Sequence variants of a nanobody against an FMN-binding split barrel protein

The target was the general stress protein FMN-binding split barrel domain-containing protein from Agaricomycetes.

Target sequence: MSSTTNKSLDPYTEKAENNTHSPQEKIEGLHEIIKAAGSGMLVTRAADGHLHSRAMAPAGPHGASQVNLIFIANNSSHKFEEIQHDSHVNVSFYDVKTTNWASYAGTARITQDKDLIKKHWSSIISGYFGDLGDGIHKGNEHDPRVSIIEVIPEEIRYWVATSGAVGRTLQVAVGAATGKGAAPGELRTITKEEIQLTQGLLSKA

Starting nanobody sequence: QVQLVESGGGLVQAGGSLRLSCAASGFTSGLGTVYWYRQAPGKEREWVAAIYGFKDRTEYADSVKGRFTISRDNAKNTVYLQMNSLKPEDTAVYYCYVESDGHYWGQGTQVTVSA

Computed backbone of the complex, before any changes:
Amino acid sequence: MSSTTNKSLDPYTEKAENNTHSPQEKIEGLHEIIKAAGSGMLVTRAADGHLHSRAMAPAGPHGASQVNLIFIANNSSHKFEEIQHDSHVNVSFYDVKTTNWASYAGTARITQDKDLIKKHWSSIISGYFGDLGDGIHKGNEHDPRVSIIEVIPEEIRYWVATSGAVGRTLQVAVGAATGKGAAPGELRTITKEEIQLTQGLLSKA
Amino acid sequence: QVQLVESGGGLVQAGGSLRLSCAASGFTSGLGTVYWYRQAPGKEREWVAAIYGFKDRTEYADSVKGRFTISRDNAKNTVYLQMNSLKPEDTAVYYCYVESDGHYWGQGTQVTVSA
């Protein structure tokens, strides 16, 4: 017995599961959710075992096949200590208007690479740092507090609703009345293997 | 109750050395990034050095680089500023500062360097 290929799903979830999309098509759907949500919840693990989370706006992905998340953050914050202790993280995105969501399971790495900071910097990020009033820590891309958290996914799952909240309520009601399950959206998984395929192929092109 | 207490200031001849300490209490996590600032009479407060929460990376103002060293002892929750080759221009009140969930300043310690 080794099979984890057989998921125990309720009828609602079973009908929504869809595995016919190409890895690139799934990445494109993921990017739409990230863009629409605007911010994600980064979850880190403290040394005492508790999970802490906070809202963060990703600076990446930028590339059409990129899945890694890029966050620019102040390296004086407690999340840096937590990531140094345990690099396993989750990032989730939720779009309240569509009920679409995405979940990243993976690891984080921290860097102060100046080229990466410059590449991902935008003026909105300066508001997250504040100016310490000393001429050095101004909250610009050269501020020594600026660091990148890169989230490297092991697996990504996400949900794409087929209609708005009113339409989904109607679809569920019809399914209950007819005894046929409804599929108010699609549940997609981007696996570790699919991530490797899209990243490897594109990095060689 | 968050507290930062500087110590180690005093009067010293030019070319001499002093070691400042910043002892912290009441923080529920580690200190993260700790800064030293100084303020001479009639001047604006200026940044001197930082030890960042990420890998204890250190940075220094150009005016003190090579002469001052910031370090920390996490077991004692204390940050140090070793000041060597002191100049009269280093005369100031030295403050430690912690940026975490708030802005926490010590009361300062006077350093006076005589010519």

Structures and outcomes alike were computed, not measured: the effect of each sequence change was inferred from how a structure prediction model rated the interface.

The first variant carried two replacements, Y35Q in CDR1 and Y52Q in CDR2. Together they were expected to reduce affinity greatly, so the starting design remained the incumbent. In that design, the binder's Y35 lay against the target's L132 and H137, while Y52 hydrogen-bonded to H137 and rested on P144. The model found no dependable placement for either glutamine. Glutamine is polar but lacks an aromatic ring, so lost ring contacts may have contributed; the pair does not show which position mattered more.

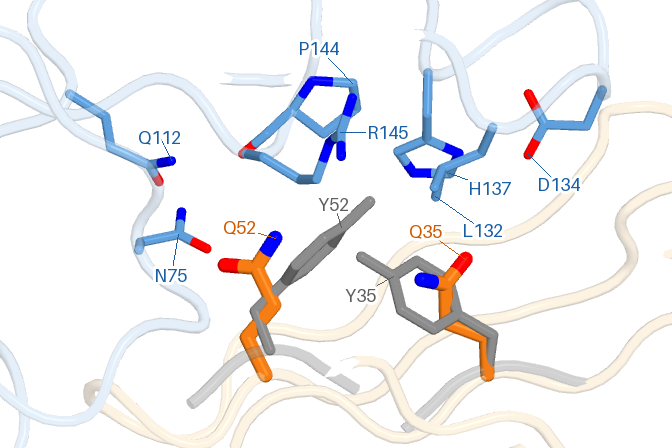
Close-up of Y35Q and Y52Q laid onto the earlier design's pose, with the old side chains in gray, the new ones in orange and target residues including L132, H137 and P144 in blue. The close-ups each come from a single predicted structure, whose polar contacts are dashed; the text goes by what most predictions agree on, which may be fewer bonds.

The next variant combined G32H in CDR1 with K55H in CDR2. Computed binding went down sharply, and the incumbent was kept. G32 had made only slight contact with the target's S76 and E81, and the backbone of K55 had hydrogen-bonded to Q84. Neither histidine was placed reliably. Histidine is far bulkier than glycine, which may have crowded the CDR1 side, but the separate effects of the two replacements remain unknown.

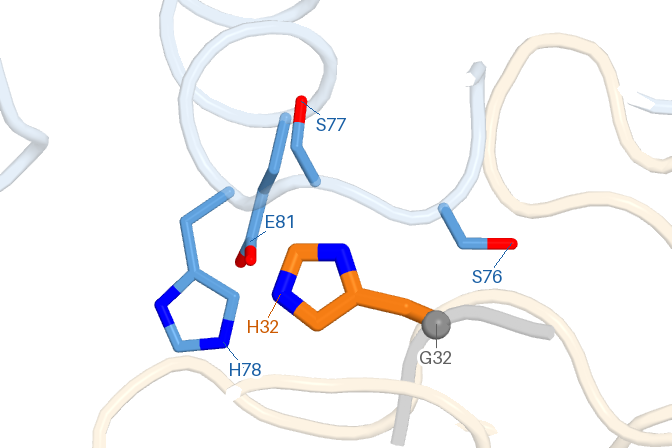
Close-up of G32H, with the target's S76, S77, H78 and E81 drawn.

Two neighboring CDR2 residues changed in the following variant: F54A and K55L. The pair was computed to be favorable, by a plain margin, and became the new incumbent. Before, F54 had rested on the target's I110, and the backbone of K55 had bonded to Q84. Afterwards, the small A54 sat against F80, L55 took over the contact with I110, and the binder's Y52 gained contact with R145. One likely reason is that an uncharged, greasy leucine suits I110 better than a lysine would, although the gain belongs to the pair as tested.

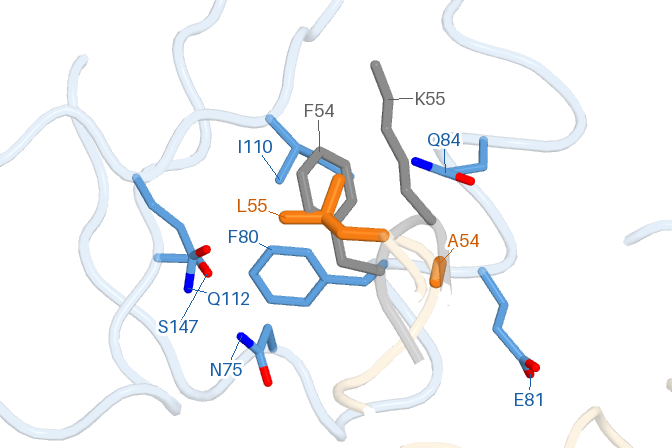
Close-up of F54A and K55L, with the target's F80, Q84, I110 and neighboring residues drawn.

L55Y and R57Y, both in CDR2, were then introduced together. Predicted binding was greatly reduced, and the incumbent stood. L55 had been resting on the target's I110, while R57 had only a light contact with Q112. The model could not settle either tyrosine. Tyrosine is larger than leucine and lacks arginine's positive charge, so poor fit at one position or lost polarity at the other could be involved; the data do not separate them.

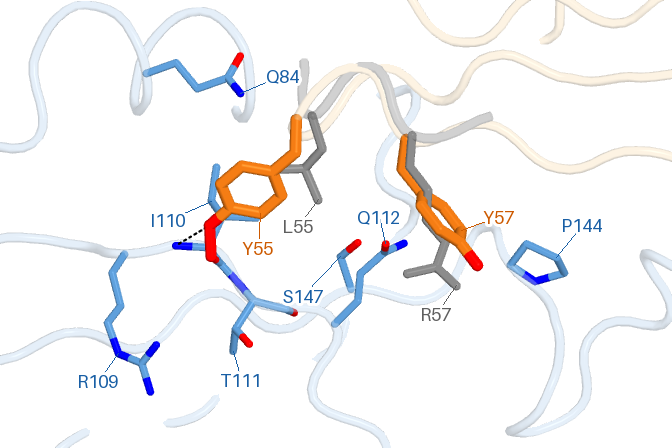
Close-up of L55Y and R57Y, with target residues including Q84, I110, Q112 and P144 drawn.

A single CDR1 replacement, L31M, came next. Predicted binding was essentially unchanged, and the incumbent was retained. L31 had only grazed the target's E81, and M31 made no lasting contact with the target at all. Both side chains are uncharged and hydrophobic, and with so little interface at stake, a neutral result is unsurprising.

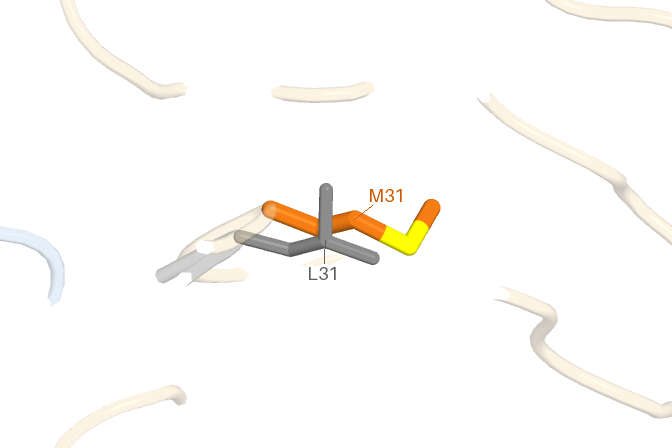
Close-up of L31M, with no target residue close enough to be drawn.

The next variant carried T33N, also in CDR1. This replacement was expected to enhance affinity plainly, and it was carried forward as the incumbent. T33 had simply rested on the target's S76. The asparagine kept that contact, added one with N75, and hydrogen-bonded both to N74 and, through its side chain, to the backbone of S76. An amide offers more hydrogen-bonding capacity than threonine's hydroxyl, which probably suits this polar stretch of the target.

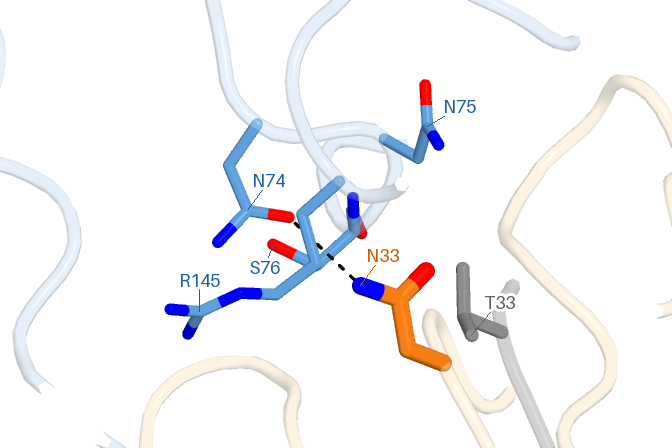
Close-up of T33N, with the target's N74, N75, S76 and R145 drawn.

In CDR2, Y52I and A54Y were tried together. The combination was computed to be strongly unfavorable, leaving the incumbent in place. Y52 had hydrogen-bonded to the target's H137 and touched N75, P144 and R145; A54 had rested on F80 while its backbone bonded to Q84. In the variant the whole binder moved elsewhere on the target, with I52 against S122 and I124, and Y54 among residues including H31, P61 and H62. Isoleucine cannot replace tyrosine's hydrogen bond, and tyrosine is much larger than alanine, so either change may have helped displace the original pose.

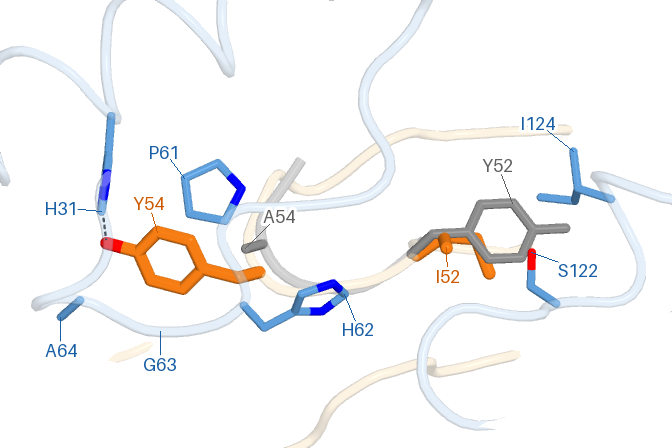
Close-up of Y52I and A54Y, with the old binder laid onto the new pose and target residues including H31, P61, H62, S122 and I124 drawn.

N33W returned to the CDR1 position that faces the target's N74, N75 and S76. Computed binding dropped heavily, and the incumbent was not replaced. N33 had been supplying hydrogen bonds to N74 and to the backbone of S76, whereas the tryptophan had no dependable placement. Its large, mostly nonpolar ring system is probably a poor substitute for a compact amide among these polar residues.

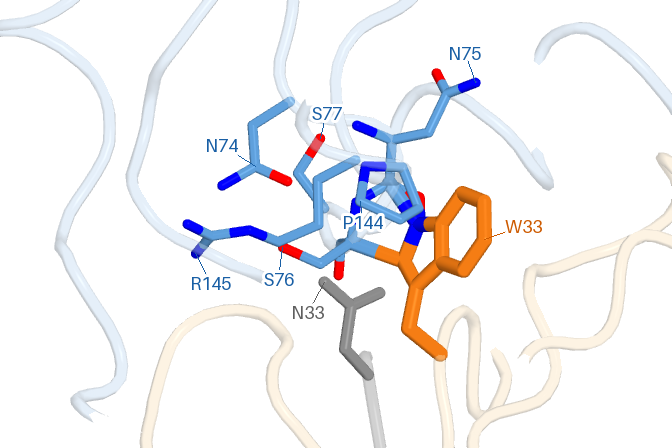
Close-up of N33W, with target residues including N74, N75, S76 and R145 drawn.

A54K placed a lysine in CDR2, near the target's acidic E81. The replacement was expected to reduce affinity by a large margin, and the incumbent stayed. K54 did form a salt bridge with E81, but alanine's contact with F80 and its backbone hydrogen bond to Q84 both disappeared. The new charge pairing apparently did not make up for what the small residue had allowed.

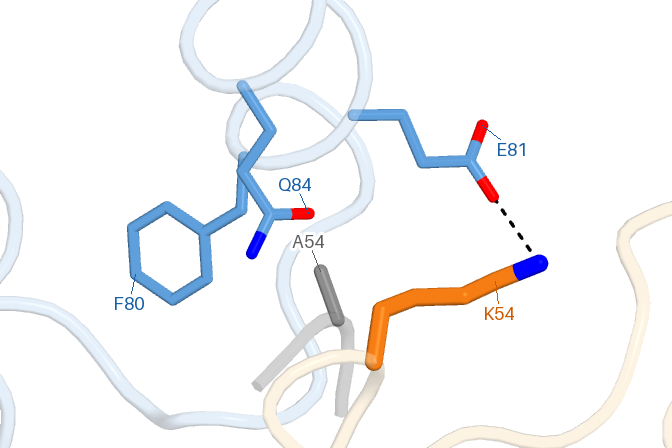
Close-up of A54K, with the target's F80, E81 and Q84 drawn.

N33Q, in CDR1, exchanged one amide side chain for a longer one. Predicted binding was much reduced, and the incumbent held. Q33 still hydrogen-bonded to the target's N74 and touched N75 and S76, but it lost the bond to the backbone of S76. Elsewhere, the binder's E99 lost its hydrogen bond to N74. The extra length probably upset the local fit, since the chemical group itself was the same.

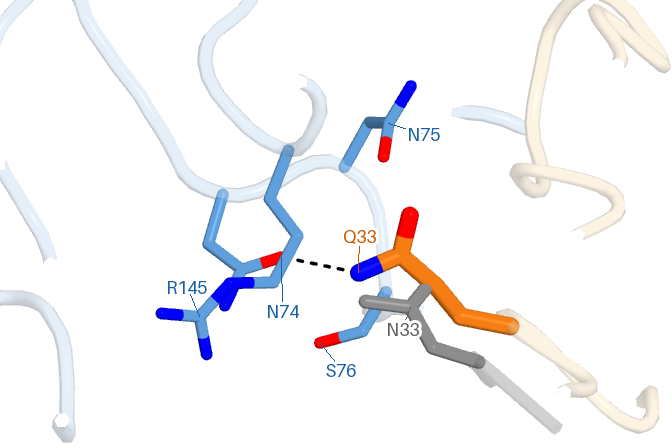
Close-up of N33Q, with the target's N74, N75, S76 and R145 drawn.

The following variant paired N33L in CDR1 with Y52F in CDR2. Together these were computed to be highly unfavorable, and the incumbent remained. N33 had made its polar contacts with N74 and S76, and Y52 its hydrogen bond to H137; neither new side chain could be placed with any certainty. Leucine has no hydrogen-bonding group in its side chain, and phenylalanine lacks tyrosine's hydroxyl, so lost polarity is a reasonable suspect at both positions, though their shares cannot be divided.

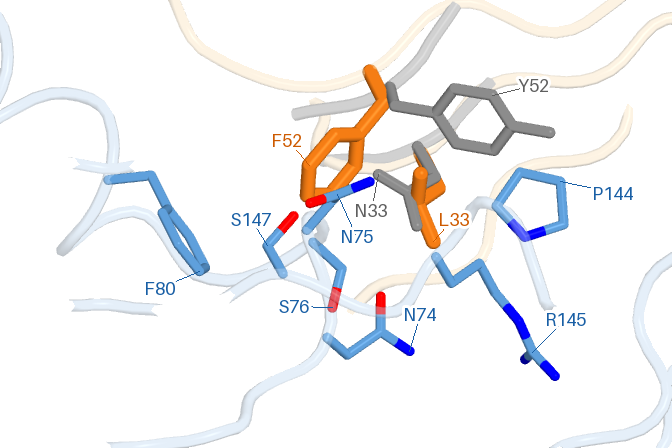
Close-up of N33L and Y52F laid onto the earlier design's pose, with target residues including N74, S76, P144 and R145 drawn.

Y52R and A54L, both in CDR2, formed another pair. Their combined effect on predicted binding was a large loss, and the incumbent went on unchanged. Y52 had contacted the target's N75, H137, P144 and R145, and A54 had sat against F80. No trustworthy position emerged for either new residue. Arginine would bring a positive charge toward the like-charged R145, and leucine is bulkier than alanine, but the pair cannot show which of these counted.

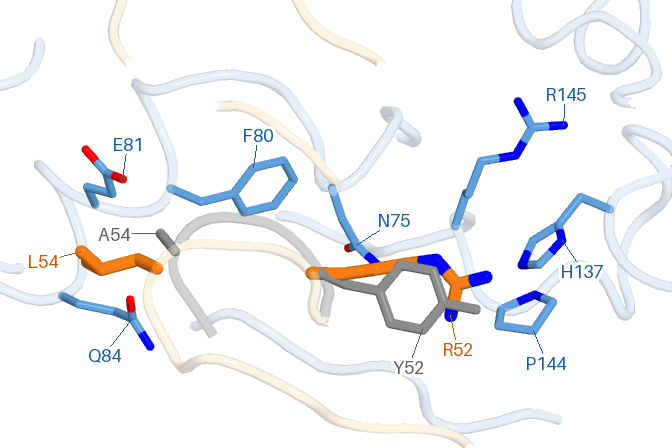
Close-up of Y52R and A54L laid onto the earlier design's pose, with target residues including F80, Q84, H137 and R145 drawn.

Y35S then changed the CDR1 tyrosine on its own. Predicted binding was about the same, and the incumbent was kept. Y35 had covered the target's L132 and H137, whereas the much smaller S35 made only marginal contact with H137. Elsewhere, A54 gained a hydrogen bond between its backbone and that of N75, which may have offset part of the loss. Extensive contact at position 35 therefore did not appear essential in this setting.

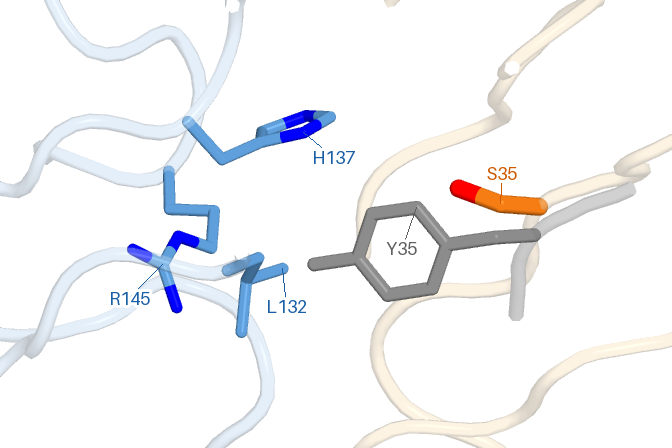
Close-up of Y35S, with the target's L132, H137 and R145 drawn.

G53D introduced an acid into CDR2. The replacement was computed to be unfavorable, and the incumbent was retained. G53 had met the target's N75 only lightly, while D53 brought a negative charge close to the equally negative E81. The binder's R57 gained a hydrogen bond to the backbone of P144, yet the overall prediction still worsened. Repulsion between the two acids is the likeliest explanation.

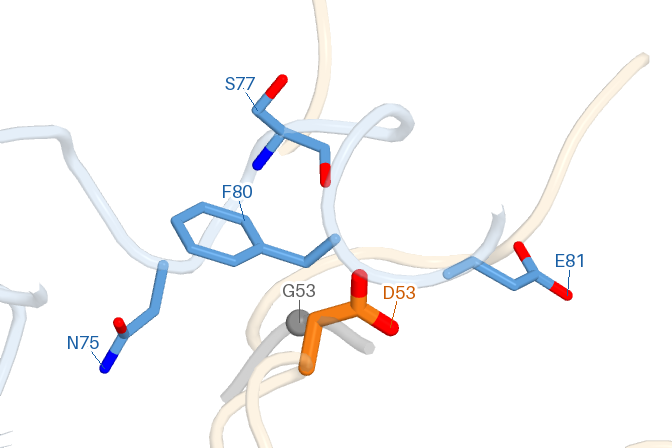
Close-up of G53D, with the target's N75, S77, F80 and E81 drawn.

In CDR3, E99D shortened an acidic side chain without changing its charge. Computed binding went down plainly, and the incumbent stood. E99 had made a salt bridge with the target's R145 and a hydrogen bond to N74; D99 retained only faint contact with S76 and R145. The shorter side chain probably could not reach both partners.

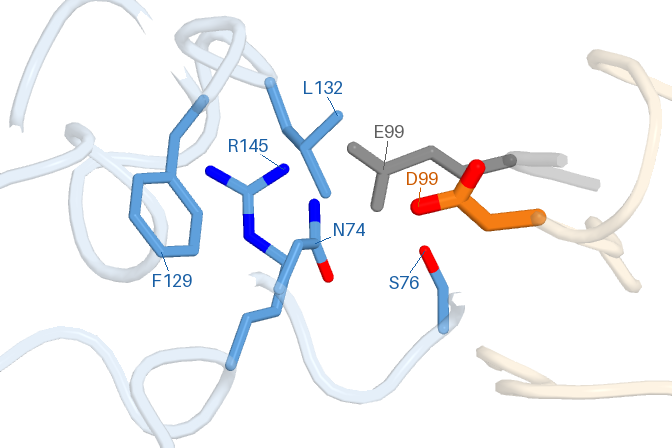
Close-up of E99D, with target residues including N74, S76, L132 and R145 drawn.

E59D made the same kind of exchange in CDR2. Predicted binding was improved, by a plain margin, and this variant became the incumbent. E59 had rested on the target's P144, which D59 only brushed. L55 gained contact with N75, but N33 lost its contact with that residue, and Y52 no longer lay against H137 or R145. The charge was preserved and the side chain shortened, but the listed contacts do not explain the gain.

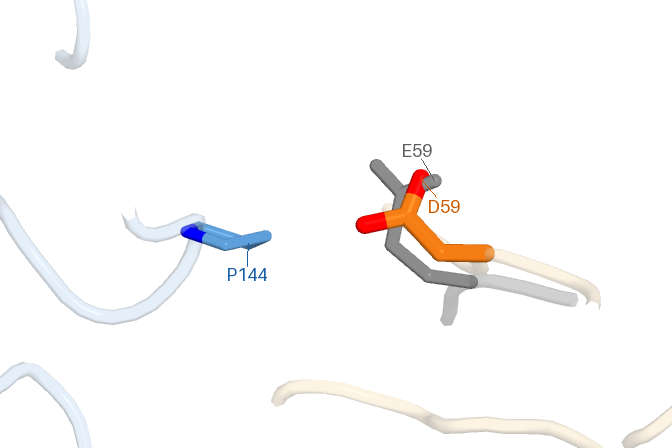
Close-up of E59D, with the target's P144 drawn.

N33S tested a smaller polar residue in CDR1. Predicted binding was unchanged to any meaningful degree, and the incumbent was kept. In the incumbent, N33 hydrogen-bonded to the target's N75 and rested on S76, and S33 did both as well. Around it, L55 exchanged its contact with N75 for one with I110, and the backbone hydrogen bond to Q84 passed from A54 to L55. A small hydroxyl side chain seems able to meet the same local need here.

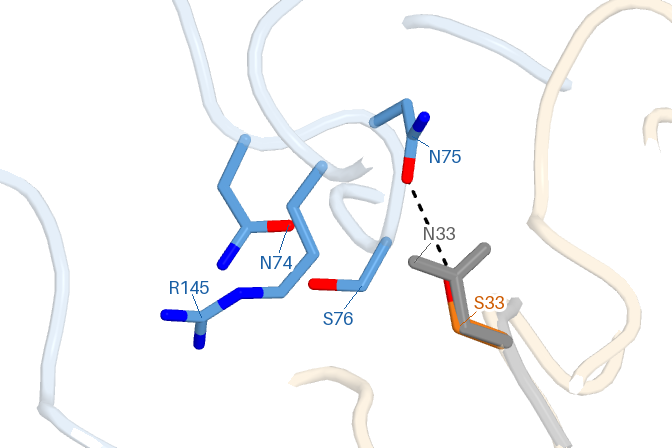
Close-up of N33S, with the target's N74, N75, S76 and R145 drawn.

The last variant carried A50P, at a CDR2 position with no steady contact with the target. The replacement was expected to reduce affinity to a plain extent, so the incumbent was not displaced. P50 made no steady contact either, but L55 lost its contact with N75 and R57 its contact with P144. Because proline restricts the backbone, an indirect effect on the loop is possible, though the contacts do not prove it.

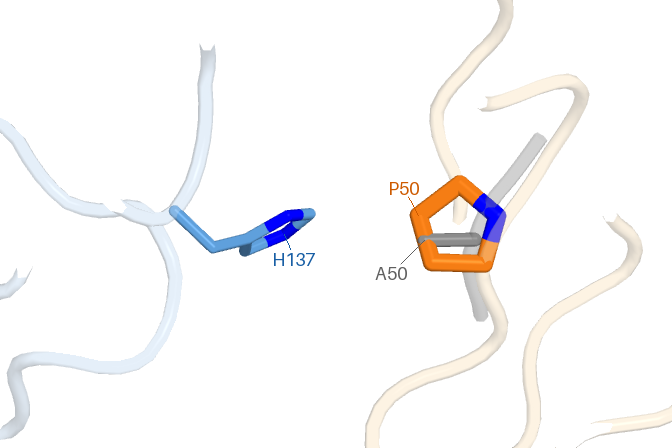
Close-up of A50P, with the target's H137 drawn.

The best design overall was therefore the E59D variant, which also carried T33N, F54A and K55L. Its predicted affinity was far better than that of the starting design.

Final nanobody sequence: QVQLVESGGGLVQAGGSLRLSCAASGFTSGLGNVYWYRQAPGKEREWVAAIYGALDRTDYADSVKGRFTISRDNAKNTVYLQMNSLKPEDTAVYYCYVESDGHYWGQGTQVTVSA

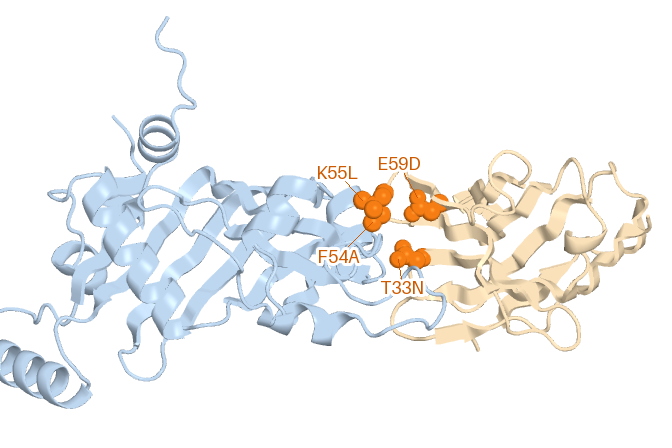
The whole final complex, with the target in pale blue, the binder in pale orange and the side chains that differ from the start shown as orange spheres.

The predictions favor a binder that meets this target with compact polar groups on one side and a close-fitting CDR2 on the other. At position 33, facing the target's N74 to S76, they favor a small polar side chain: asparagine outperformed threonine and serine matched it, while the longer glutamine and bulky tryptophan were much worse. Leucine also failed there, but only alongside Y52F.

In CDR2, alanine is favored at position 54, near F80 and Q84. Lysine alone was strongly unfavorable despite its salt bridge with E81, and larger tyrosine and leucine failed only in pairs. Leucine at 55, close to N75, I110 and Q112, belonged to a successful pair, so its own contribution is unproven. Tyrosine at 52 is best kept for its contacts with H137 and P144, although every replacement there was tested with a second change. R57, which bonds to Q112, is likewise worth keeping, with the same reservation. An added acid at 53 near E81 and a proline at 50 are best avoided, while aspartate is preferred over glutamate at 59 for reasons that remain unclear.

In CDR3, glutamate at 99 is favored over aspartate because it can reach both R145 and N74. Position 35 is more forgiving, since serine did about as well as tyrosine. The binder's Y37, W47, Y97 and D101 also contact the target in the final model, but they were never varied, so their importance remains untested.